Engineer: An aspartate flanked by threonine and glutamate sits in a loop of our target, a DUF7882 domain-containing protein from Rathayibacter. Facing it is a 126-residue nanobody.

The target sequence is: MGALIFGAWRRRIEFDDRTLSHVRTAVGMRISRGVPFRLTWRTLHEAEYRSHAILVQPAALLEYRFDDSRLVVLNRLWLHELLRPGLGRDMVVTDEPRGIRRSDGTDPPASSQAP

The starting binder is: AVQLQASGGGFVQPGGSLRLSCAASGFTFDDYSSGWFRQAPGKEREFVSAIRGSSGNTYYADSVKGRFTISRDNSKNTVYLQMNSLRAEDTATYYCARKDPRVPGSPYSAEQYAVWGQGTQVTVSS

In silico complex, binder last:
Amino acid sequence: MGALIFGAWRRRIEFDDRTLSHVRTAVGMRISRGVPFRLTWRTLHEAEYRSHAILVQPAALLEYRFDDSRLVVLNRLWLHELLRPGLGRDMVVTDEPRGIRRSDGTDPPASSQAP
Amino acid sequence: AVQLQASGGGFVQPGGSLRLSCAASGFTFDDYSSGWFRQAPGKEREFVSAIRGSSGNTYYADSVKGRFTISRDNSKNTVYLQMNSLRAEDTATYYCARKDPRVPGSPYSAEQYAVWGQGTQVTVSS
């Protein structure tokens, strides 16, 4: 199990390595543009959803700890969903998407805003 | 509502093979991640295998690597588990499950799966 270590108090936020790889890439892109944003995600425990959020500023203290150092092949659709401009300042972390797309992994032909 | 139907269990001799199927029905989108878990009498439910997202990345418990193969046919809304080189220790009730796509999480953890099928019994015995 990997983790994002956030802030001066080193809050540990657990993500599996594949999710963490996509989050790292998307967060890196937002930070390189100097844009503060909220990173939001849900957890499911005993059939109860809990929502979480942190404010990520460009100077945020971030560390990514991976359980396995193997190279992860990124899913472009997943990165697109993480960086979707229609979410305002939120970056919403969901599970890896299955949405409407071409079988070869290219973007959906109808809309980049499709869920 | 999504319903899952697991099938394909049965009796097999050690070294034999079985193919489990998990078909989904109802008004649903394709699942982002699907998984197989198993539970032997007197033991806790354990992770067996998962297939994830559009990339189709696969995950296996160490005890089944090289012997079991998970696959998916989205046109039939069905996930398969091909089990080869079966051993007595593989005897269990096998369950299929689908993750909630709104929740990021480990494919290994049963707590992250929202929809469960009924079990199918696999018995490996001479």
């Amino acid at each position: 199990m990997g983790a994002l270590i956030f802030g001066a108090w080193r809050r540990r936020i657990e993500f599996d390595d594949r999710t963490l790889s996509h989050v790292r890439t998307a967060v890196g892109m937002r930070i390189s543009r100097g844009v503060p944003f909220r990173l939001t995600w849900r957890t499911l425990h005993e059939a109860e959803y809990r929502s979480h959020a942190i404010l990520v500023q460009p100077a945020a203290l971030l560390e990514y700890r991976f359980d396995d150092s193997r190279l992860v092949v990124l899913n472009r659709l997943w990165l697109h969903e993480l960086l979707r401009p229609g979410l305002g300042r939120d970056m919403v972390v969901t599970d890896e998407p299955r949405g409407i797309r071409r079988s070869d992994g290219t973007d959906p032909p109808a809309s980049s805003q499709a869920p | 509502a999504v319903q899952l139907q697991a099938s394909g269990g049965g009796f097999v001799q050690p070294g034999g093979s079985l193919r489990l199927s998990c078909a989904a029905s109802g008004f649903t989108f394709d699942d982002y991640s699907s998984g197989w878990f198993r539970q032997a009498p007197g033991k806790e439910r354990e992770f067996v295998s998962a297939i994830r997202g559009s990339s189709g990345n696969t995950y296996y418990a160490d005890s089944v690597k090289g012997r079991f193969t998970i696959s998916r046919d989205n046109s039939k809304n069905t996930v398969y588990l091909q089990m080869n080189s079966l051993r007595a220790e593989d005897t269990a009730t096998y369950y299929c499950a689908r993750k909630d796509p709104r929740v990021p999480g480990s494919p290994y953890s049963a707590e992250q799966y929202a929809v469960w099928g009924q079990g199918t019994q696999v018995t490996v015995s001479s």

Analyst: That aspartate is the target's Asp95, with each chain numbered sequentially rather than by an antibody scheme. Every structure here is predicted, and every binding outcome is computed from those structures, not measured. Each round mutates the best design so far and is compared with it.

Engineer: The binder's Ser33, in CDR1, hydrogen-bonds to target Asp95. Is p.Ser33Asp predicted to give a stronger binder, a weaker binder, or no change?

Analyst: A much weaker binder, with no reliable placement on the target. The new carboxylate probably repels the aspartate that serine bonds to.

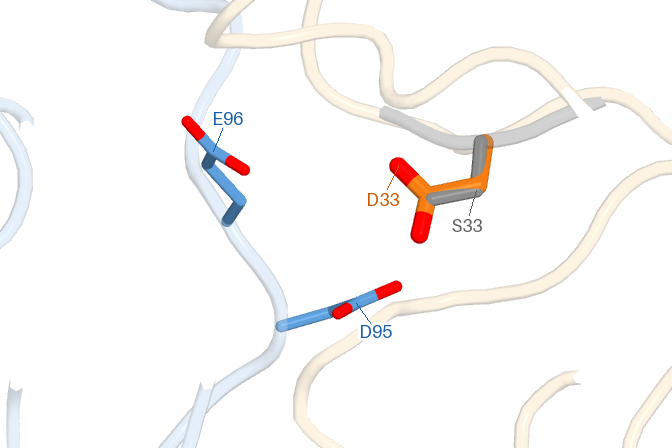
The site of p.Ser33Asp, overlaid on the earlier pose, with the old side chain gray, the new one orange, and target Asp95 and Glu96 blue. Each close-up shows one of several predicted models, with close polar atoms joined by dashes; a bond that most other predictions lack is treated as absent in the text.

Engineer: Binder Ser54, in CDR2, hydrogen-bonds to target Asn75 and, backbone to backbone, Pro97. Does p.Ser54Arg leave affinity intact?

Analyst: Yes, predicted affinity is about the same, so serine stays. Arginine forms a salt bridge with target Glu81, bonds to Thr94 and the Asp95 backbone, and rests against Pro97. But the binder shifts and its Ser33 and Arg52 lose polar contacts, which may cancel the gains.

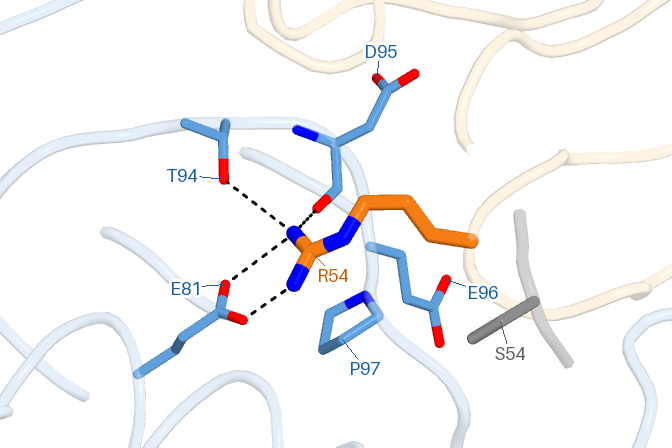
The site of p.Ser54Arg in the new pose, with target Glu81, Thr94, Asp95 and Pro97.

Engineer: In CDR3, binder Asp100 lies against target Tyr49 and hydrogen-bonds to it. Does p.Asp100Ile weaken or strengthen binding?

Analyst: It greatly weakens predicted binding, and the docking becomes uncertain. Isoleucine's side chain cannot accept a hydrogen bond, which suggests this tyrosine needs a polar partner.

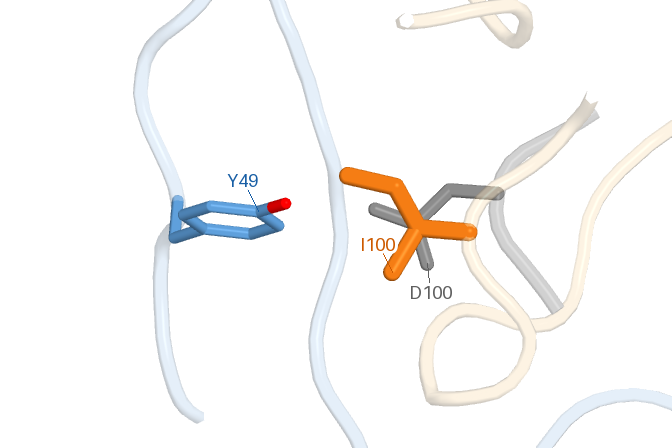
The site of p.Asp100Ile, with target Tyr49.

Engineer: Binder Lys99, also in CDR3, leans on target Asp95 and forms a salt bridge with it. Can p.Lys99Phe be regarded as beneficial?

Analyst: No, it is predicted to be highly detrimental, and no dependable complex emerges. A bulky, neutral ring likely crowds the aspartate while depriving it of a countercharge.

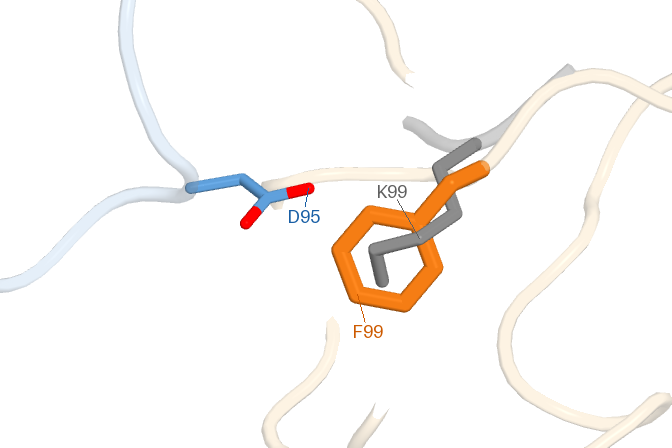
The site of p.Lys99Phe, overlaid on the earlier pose, with target Asp95.

Engineer: Binder Asp31, in CDR1, only grazes target Arg98. Where does p.Asp31Lys fall: stronger, weaker, or unchanged?

Analyst: Essentially unchanged in the prediction, and it is not kept. Lysine finds no lasting partner. The binder shifts, losing some hydrogen bonds while its Arg52 settles against target Glu96. The position seems peripheral enough to tolerate a charge reversal.

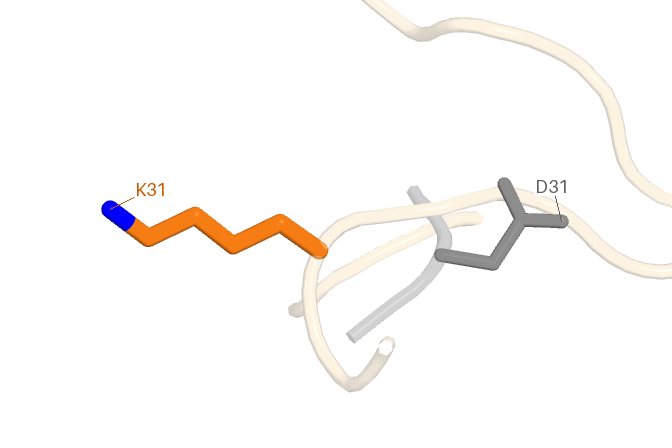
The site of p.Asp31Lys in the new pose, with no target residue near enough to draw.

Engineer: Binder Arg52, in CDR2, forms salt bridges with target Asp16 and Asp95 and hydrogen-bonds to Thr19. Does affinity survive p.Arg52Asn?

Analyst: No, predicted affinity drops sharply, leaving no trustworthy arrangement. Asparagine is short and neutral, so it presumably cannot link two acidic loops as arginine does.

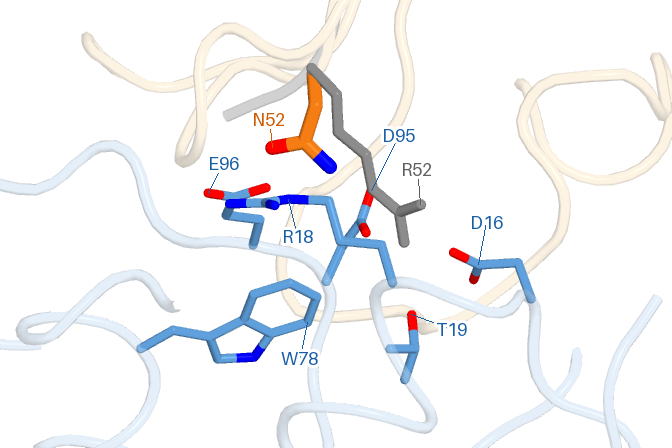
The site of p.Arg52Asn, overlaid on the earlier pose, with target Asp16, Thr19 and Asp95.

Engineer: Next door, binder Gly53 brushes target Glu96 and Pro97. Does p.Gly53Tyr weaken or strengthen binding?

Analyst: It weakens modelled binding, and the binder's placement is unresolved. There may be too little room for a ring, or CDR2 may need glycine's backbone freedom.

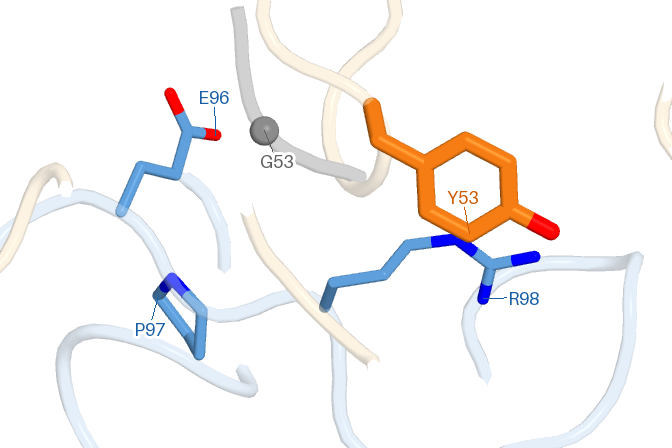
The site of p.Gly53Tyr, overlaid on the earlier pose, with target Glu96, Pro97 and Arg98.

Engineer: Back to binder Arg52 and its bridges to the target's aspartates. Is p.Arg52Ile beneficial?

Analyst: No, it is computed to be severely detrimental, again without a credible docking. Polar and hydrophobic replacements both fail, pointing to arginine's charge and reach as what matters.

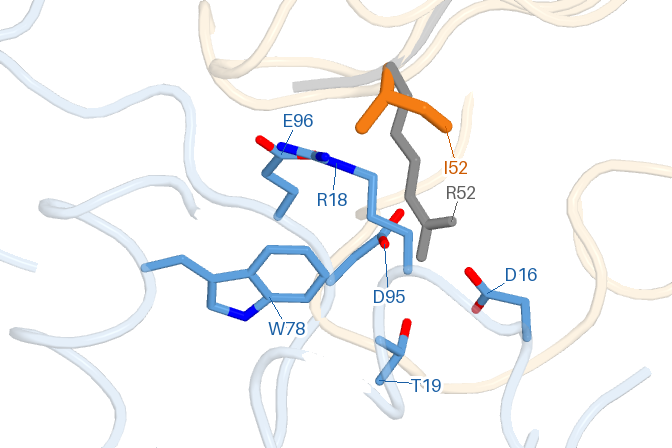
The site of p.Arg52Ile, overlaid on the earlier pose, with target Asp16, Thr19 and Asp95.

Engineer: Take binder Gly53 again, at the fringe of target Glu96 and Pro97. Does p.Gly53Asn sort as stronger, weaker, or no change?

Analyst: As a weaker predicted binder. Asparagine makes no consistent contact, the pose moves, and binder Ser54 and Ser55 lose hydrogen bonds to target Asn75, Pro97 and Arg18. With two quite different side chains disfavored, the loop's shape may depend on glycine.

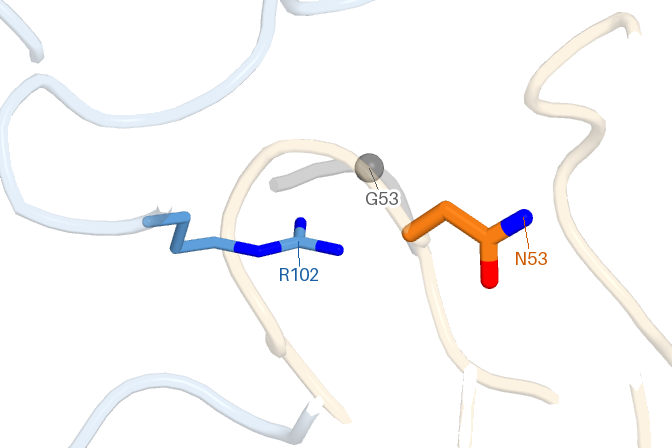
The site of p.Gly53Asn in the new pose, with the target's Arg102.

Engineer: Binder Pro104, in CDR3, nestles against target Phe15, Val93 and Thr94. Does p.Pro104Phe leave affinity intact?

Analyst: No, predicted affinity drops. Phenylalanine touches target Phe15 and Thr19 and gains a backbone hydrogen bond with Arg42, but leaves Val93 and Thr94. The binder shifts and its CDR2 hydrogen bonds rearrange, so the ring is plausibly too big for this patch.

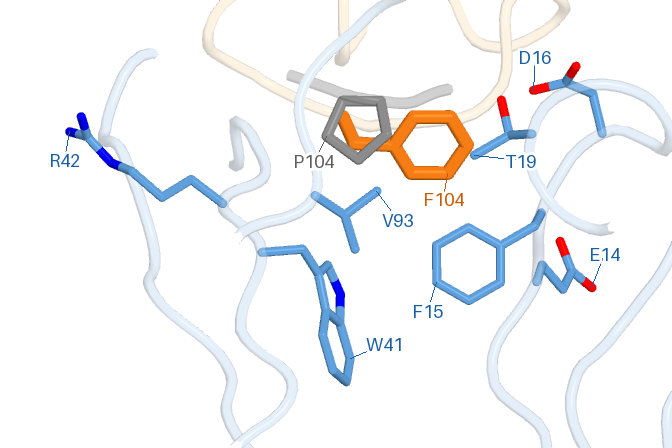
The site of p.Pro104Phe, with target Phe15, Thr19, Arg42 and Val93.

Engineer: Binder Tyr32, in CDR1, lies along target Glu96, Pro97 and Arg98. Does p.Tyr32Lys weaken or strengthen binding?

Analyst: Neither; predicted binding is about steady, and tyrosine stays. Lysine holds no stable contact, so the ring's packing apparently contributes little.

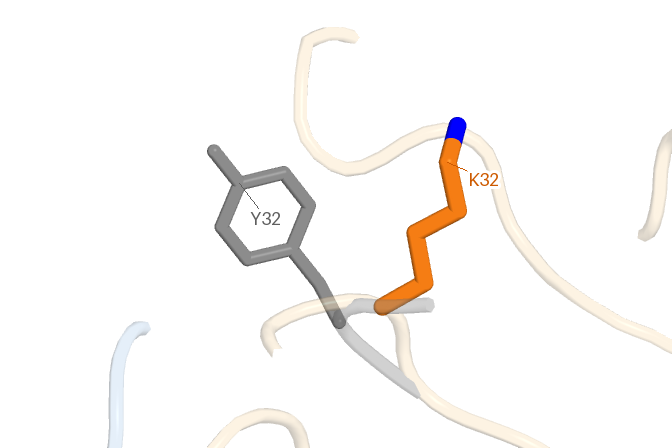
The site of p.Tyr32Lys in the new pose, with no target residue near enough to draw.

Engineer: The binder's Arg102, in CDR3, hydrogen-bonds to target Tyr49 but sits near the target's similarly charged Arg42. Can p.Arg102Tyr be regarded as beneficial?

Analyst: No, it is predicted to be detrimental, with no well-defined complex. Losing arginine's hydrogen bond may outweigh any relief from repulsion, though there are no reliable new contacts to confirm that.

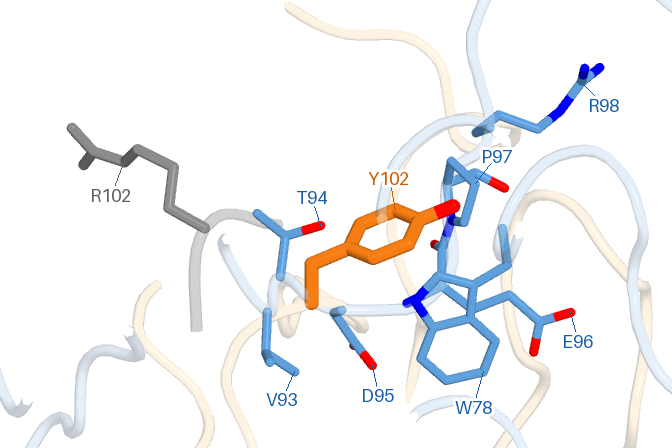
The site of p.Arg102Tyr, overlaid on the earlier pose, with target Trp78 and Val93 through Arg98.

Engineer: Return to binder Pro104, against target Phe15, Val93 and Thr94. Which bin takes p.Pro104Val: stronger, weaker, or no change?

Analyst: Stronger, by prediction, and it becomes the best design so far. Valine keeps those contacts and adds a backbone hydrogen bond with target Arg42. CDR2 trades some hydrogen bonds, and binder Arg52 gains a salt bridge to target Glu96. Unlike proline, valine has a backbone NH to donate. So does phenylalanine, so the advantage probably lies in making that bond with a side chain that still fits.

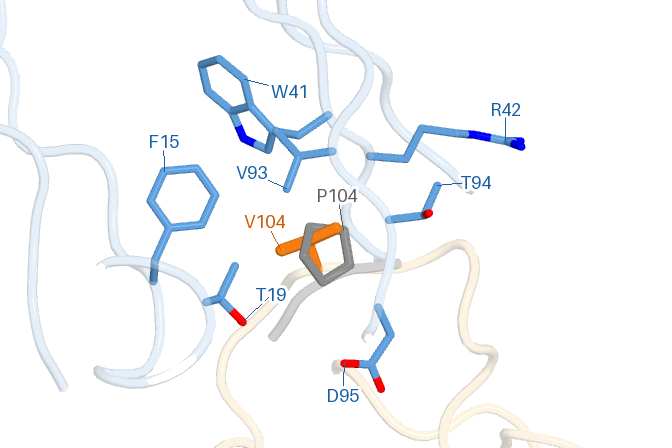
The site of p.Pro104Val, with target Phe15, Arg42, Val93 and Thr94.

Engineer: With that valine carried forward, neighboring binder Val103 contacts target Thr43 and Tyr49. Does p.Val103Gln preserve affinity?

Analyst: No, computed affinity falls. Glutamine lies against target Arg42 and Tyr49, while other contacts disappear, including the bridge from binder Arg52 to target Glu96. A flexible polar chain likely seats less well on these strands than compact valine.

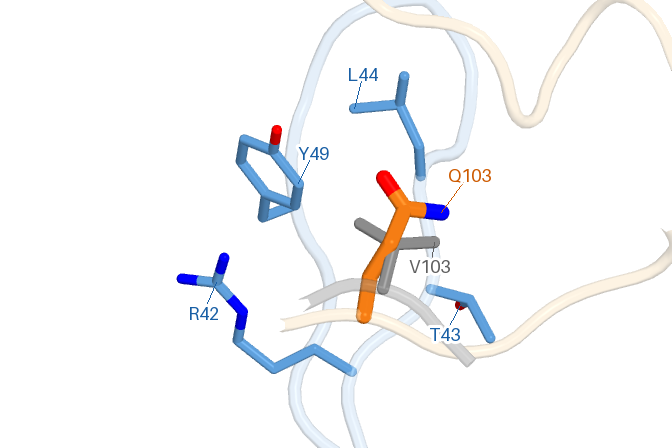
The site of p.Val103Gln, with target Arg42, Thr43, Leu44 and Tyr49.

Engineer: Binder Ser106, in CDR3, touches target Met1. Does p.Ser106Ile weaken or strengthen binding?

Analyst: It strengthens predicted binding and joins p.Pro104Val in the best design so far. Isoleucine presses against target Asp16 and bonds to it through its own backbone. Binder Tyr59 also meets that aspartate, and binder Asp31 and Lys65 gain salt bridges to target Arg98 and Asp67, respectively. The larger side chain may settle the loop in a way that helps distant contacts form.

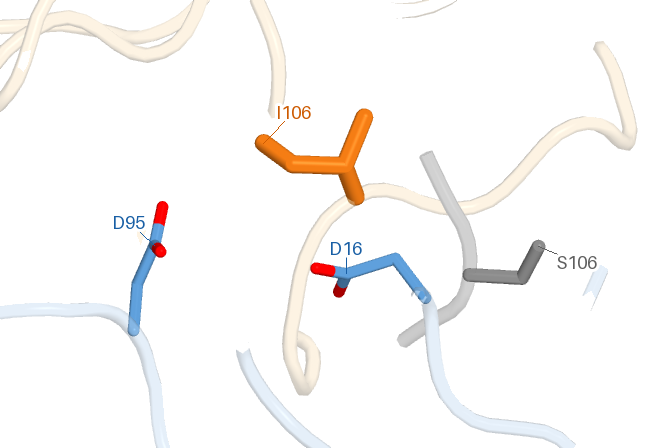
The site of p.Ser106Ile in the new pose, with target Asp16 and Asp95.

Engineer: Binder Ser54 now bonds to the backbone of target Glu96 and touches both Glu96 and Arg98. Does p.Ser54Gly benefit engagement?

Analyst: No, the modelled effect is detrimental. Glycine only skims target Arg98, and although CDR2 gains contacts with target Arg18, binder Gly105 loses its backbone bond to target Thr94. Serine, like the arginine tolerated earlier, probably offers a grip on this target loop that glycine lacks.

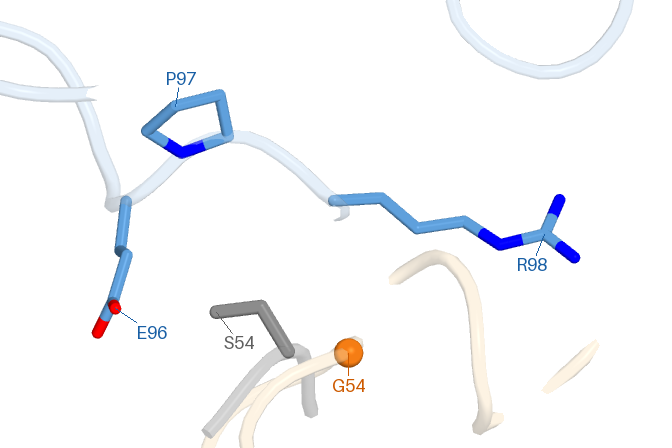
The site of p.Ser54Gly, with target Glu96, Pro97 and Arg98.

Engineer: Binder Val103 now rests on target Thr43 and Leu44. Is p.Val103Ala stronger, weaker, or no different?

Analyst: Far weaker in the prediction. Alanine makes only glancing contact with target Arg42, Tyr49 and Asp95, and the bond from binder Gly105 to target Thr94 goes. Taken with glutamine, this suggests the position needs compact hydrophobic bulk, more than a methyl group supplies.

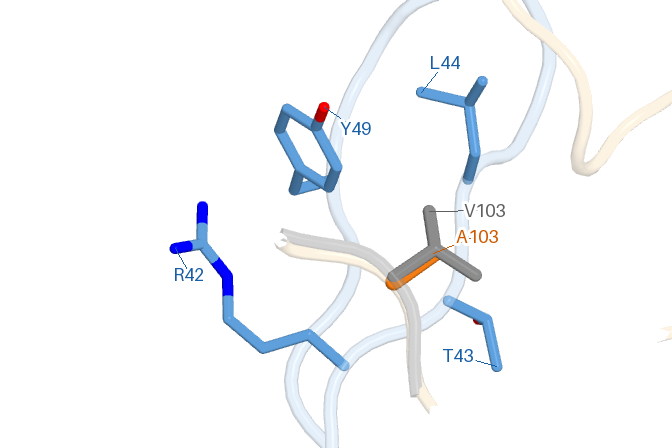
The site of p.Val103Ala, with target Arg42, Thr43, Leu44 and Tyr49.

Engineer: Binder Lys99 still forms its salt bridge with target Asp95. Does p.Lys99His leave affinity intact?

Analyst: No, expected affinity drops. Histidine touches the aspartate and hydrogen-bonds to it, but bonds to target Glu46, Asp67 and Thr94 vanish elsewhere. Being mostly neutral, histidine seems an incomplete substitute for a positive charge, which also fits the phenylalanine result here.

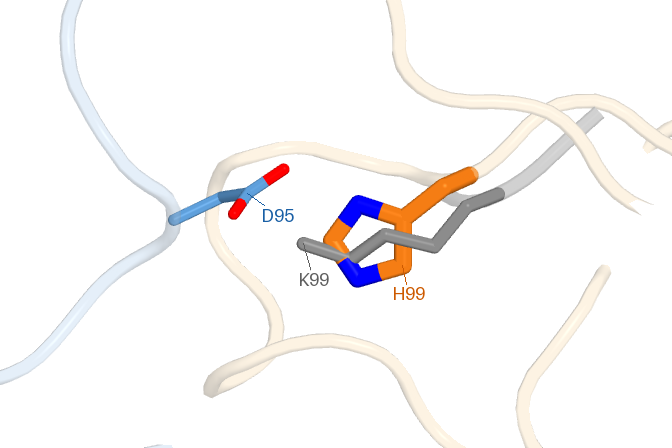
The site of p.Lys99His, with target Asp95.

Engineer: Which design comes out best overall?

Analyst: The one carrying p.Pro104Val and p.Ser106Ile. It is predicted to bind far better than the start, with moderate confidence in its modelled interface.

Its sequence is: AVQLQASGGGFVQPGGSLRLSCAASGFTFDDYSSGWFRQAPGKEREFVSAIRGSSGNTYYADSVKGRFTISRDNSKNTVYLQMNSLRAEDTATYYCARKDPRVVGIPYSAEQYAVWGQGTQVTVSS

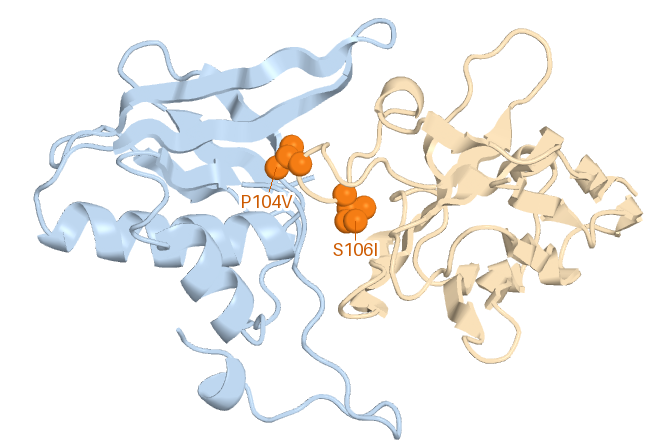
The whole final complex, with the target pale blue, the binder pale orange, and the side chains from p.Pro104Val and p.Ser106Ile as orange spheres.

Engineer: What does this target want from a binder?

Analyst: The predictions favor long, positive side chains facing its acidic loops: binder Arg52 against target Asp16, Asp95 and Glu96, and binder Lys99 against target Asp95, supported by the small hydroxyl side chain of binder Ser33. They also favor hydrogen-bonding partners for target Tyr49, supplied by binder Asp100 and Arg102.

Along the target's strands, they favor compact, branched hydrophobic residues. Binder Val103 covers target Thr43 and Leu44, while binder Val104 fits against target Phe15, Trp41 and Val93 and pairs its backbone with Arg42. Nearby, binder Ile106 suits the surface at target Asp16.

Binder positions 31 and 32 each tolerate lysine in the starting design, without predicted gain. The changes to avoid are adding negative charge or removing positive charge beside target Asp95, replacing the partners of target Tyr49, enlarging binder Gly53, stripping the side chain from binder Ser54, making binder position 103 smaller or polar, and putting a large aromatic ring at binder position 104.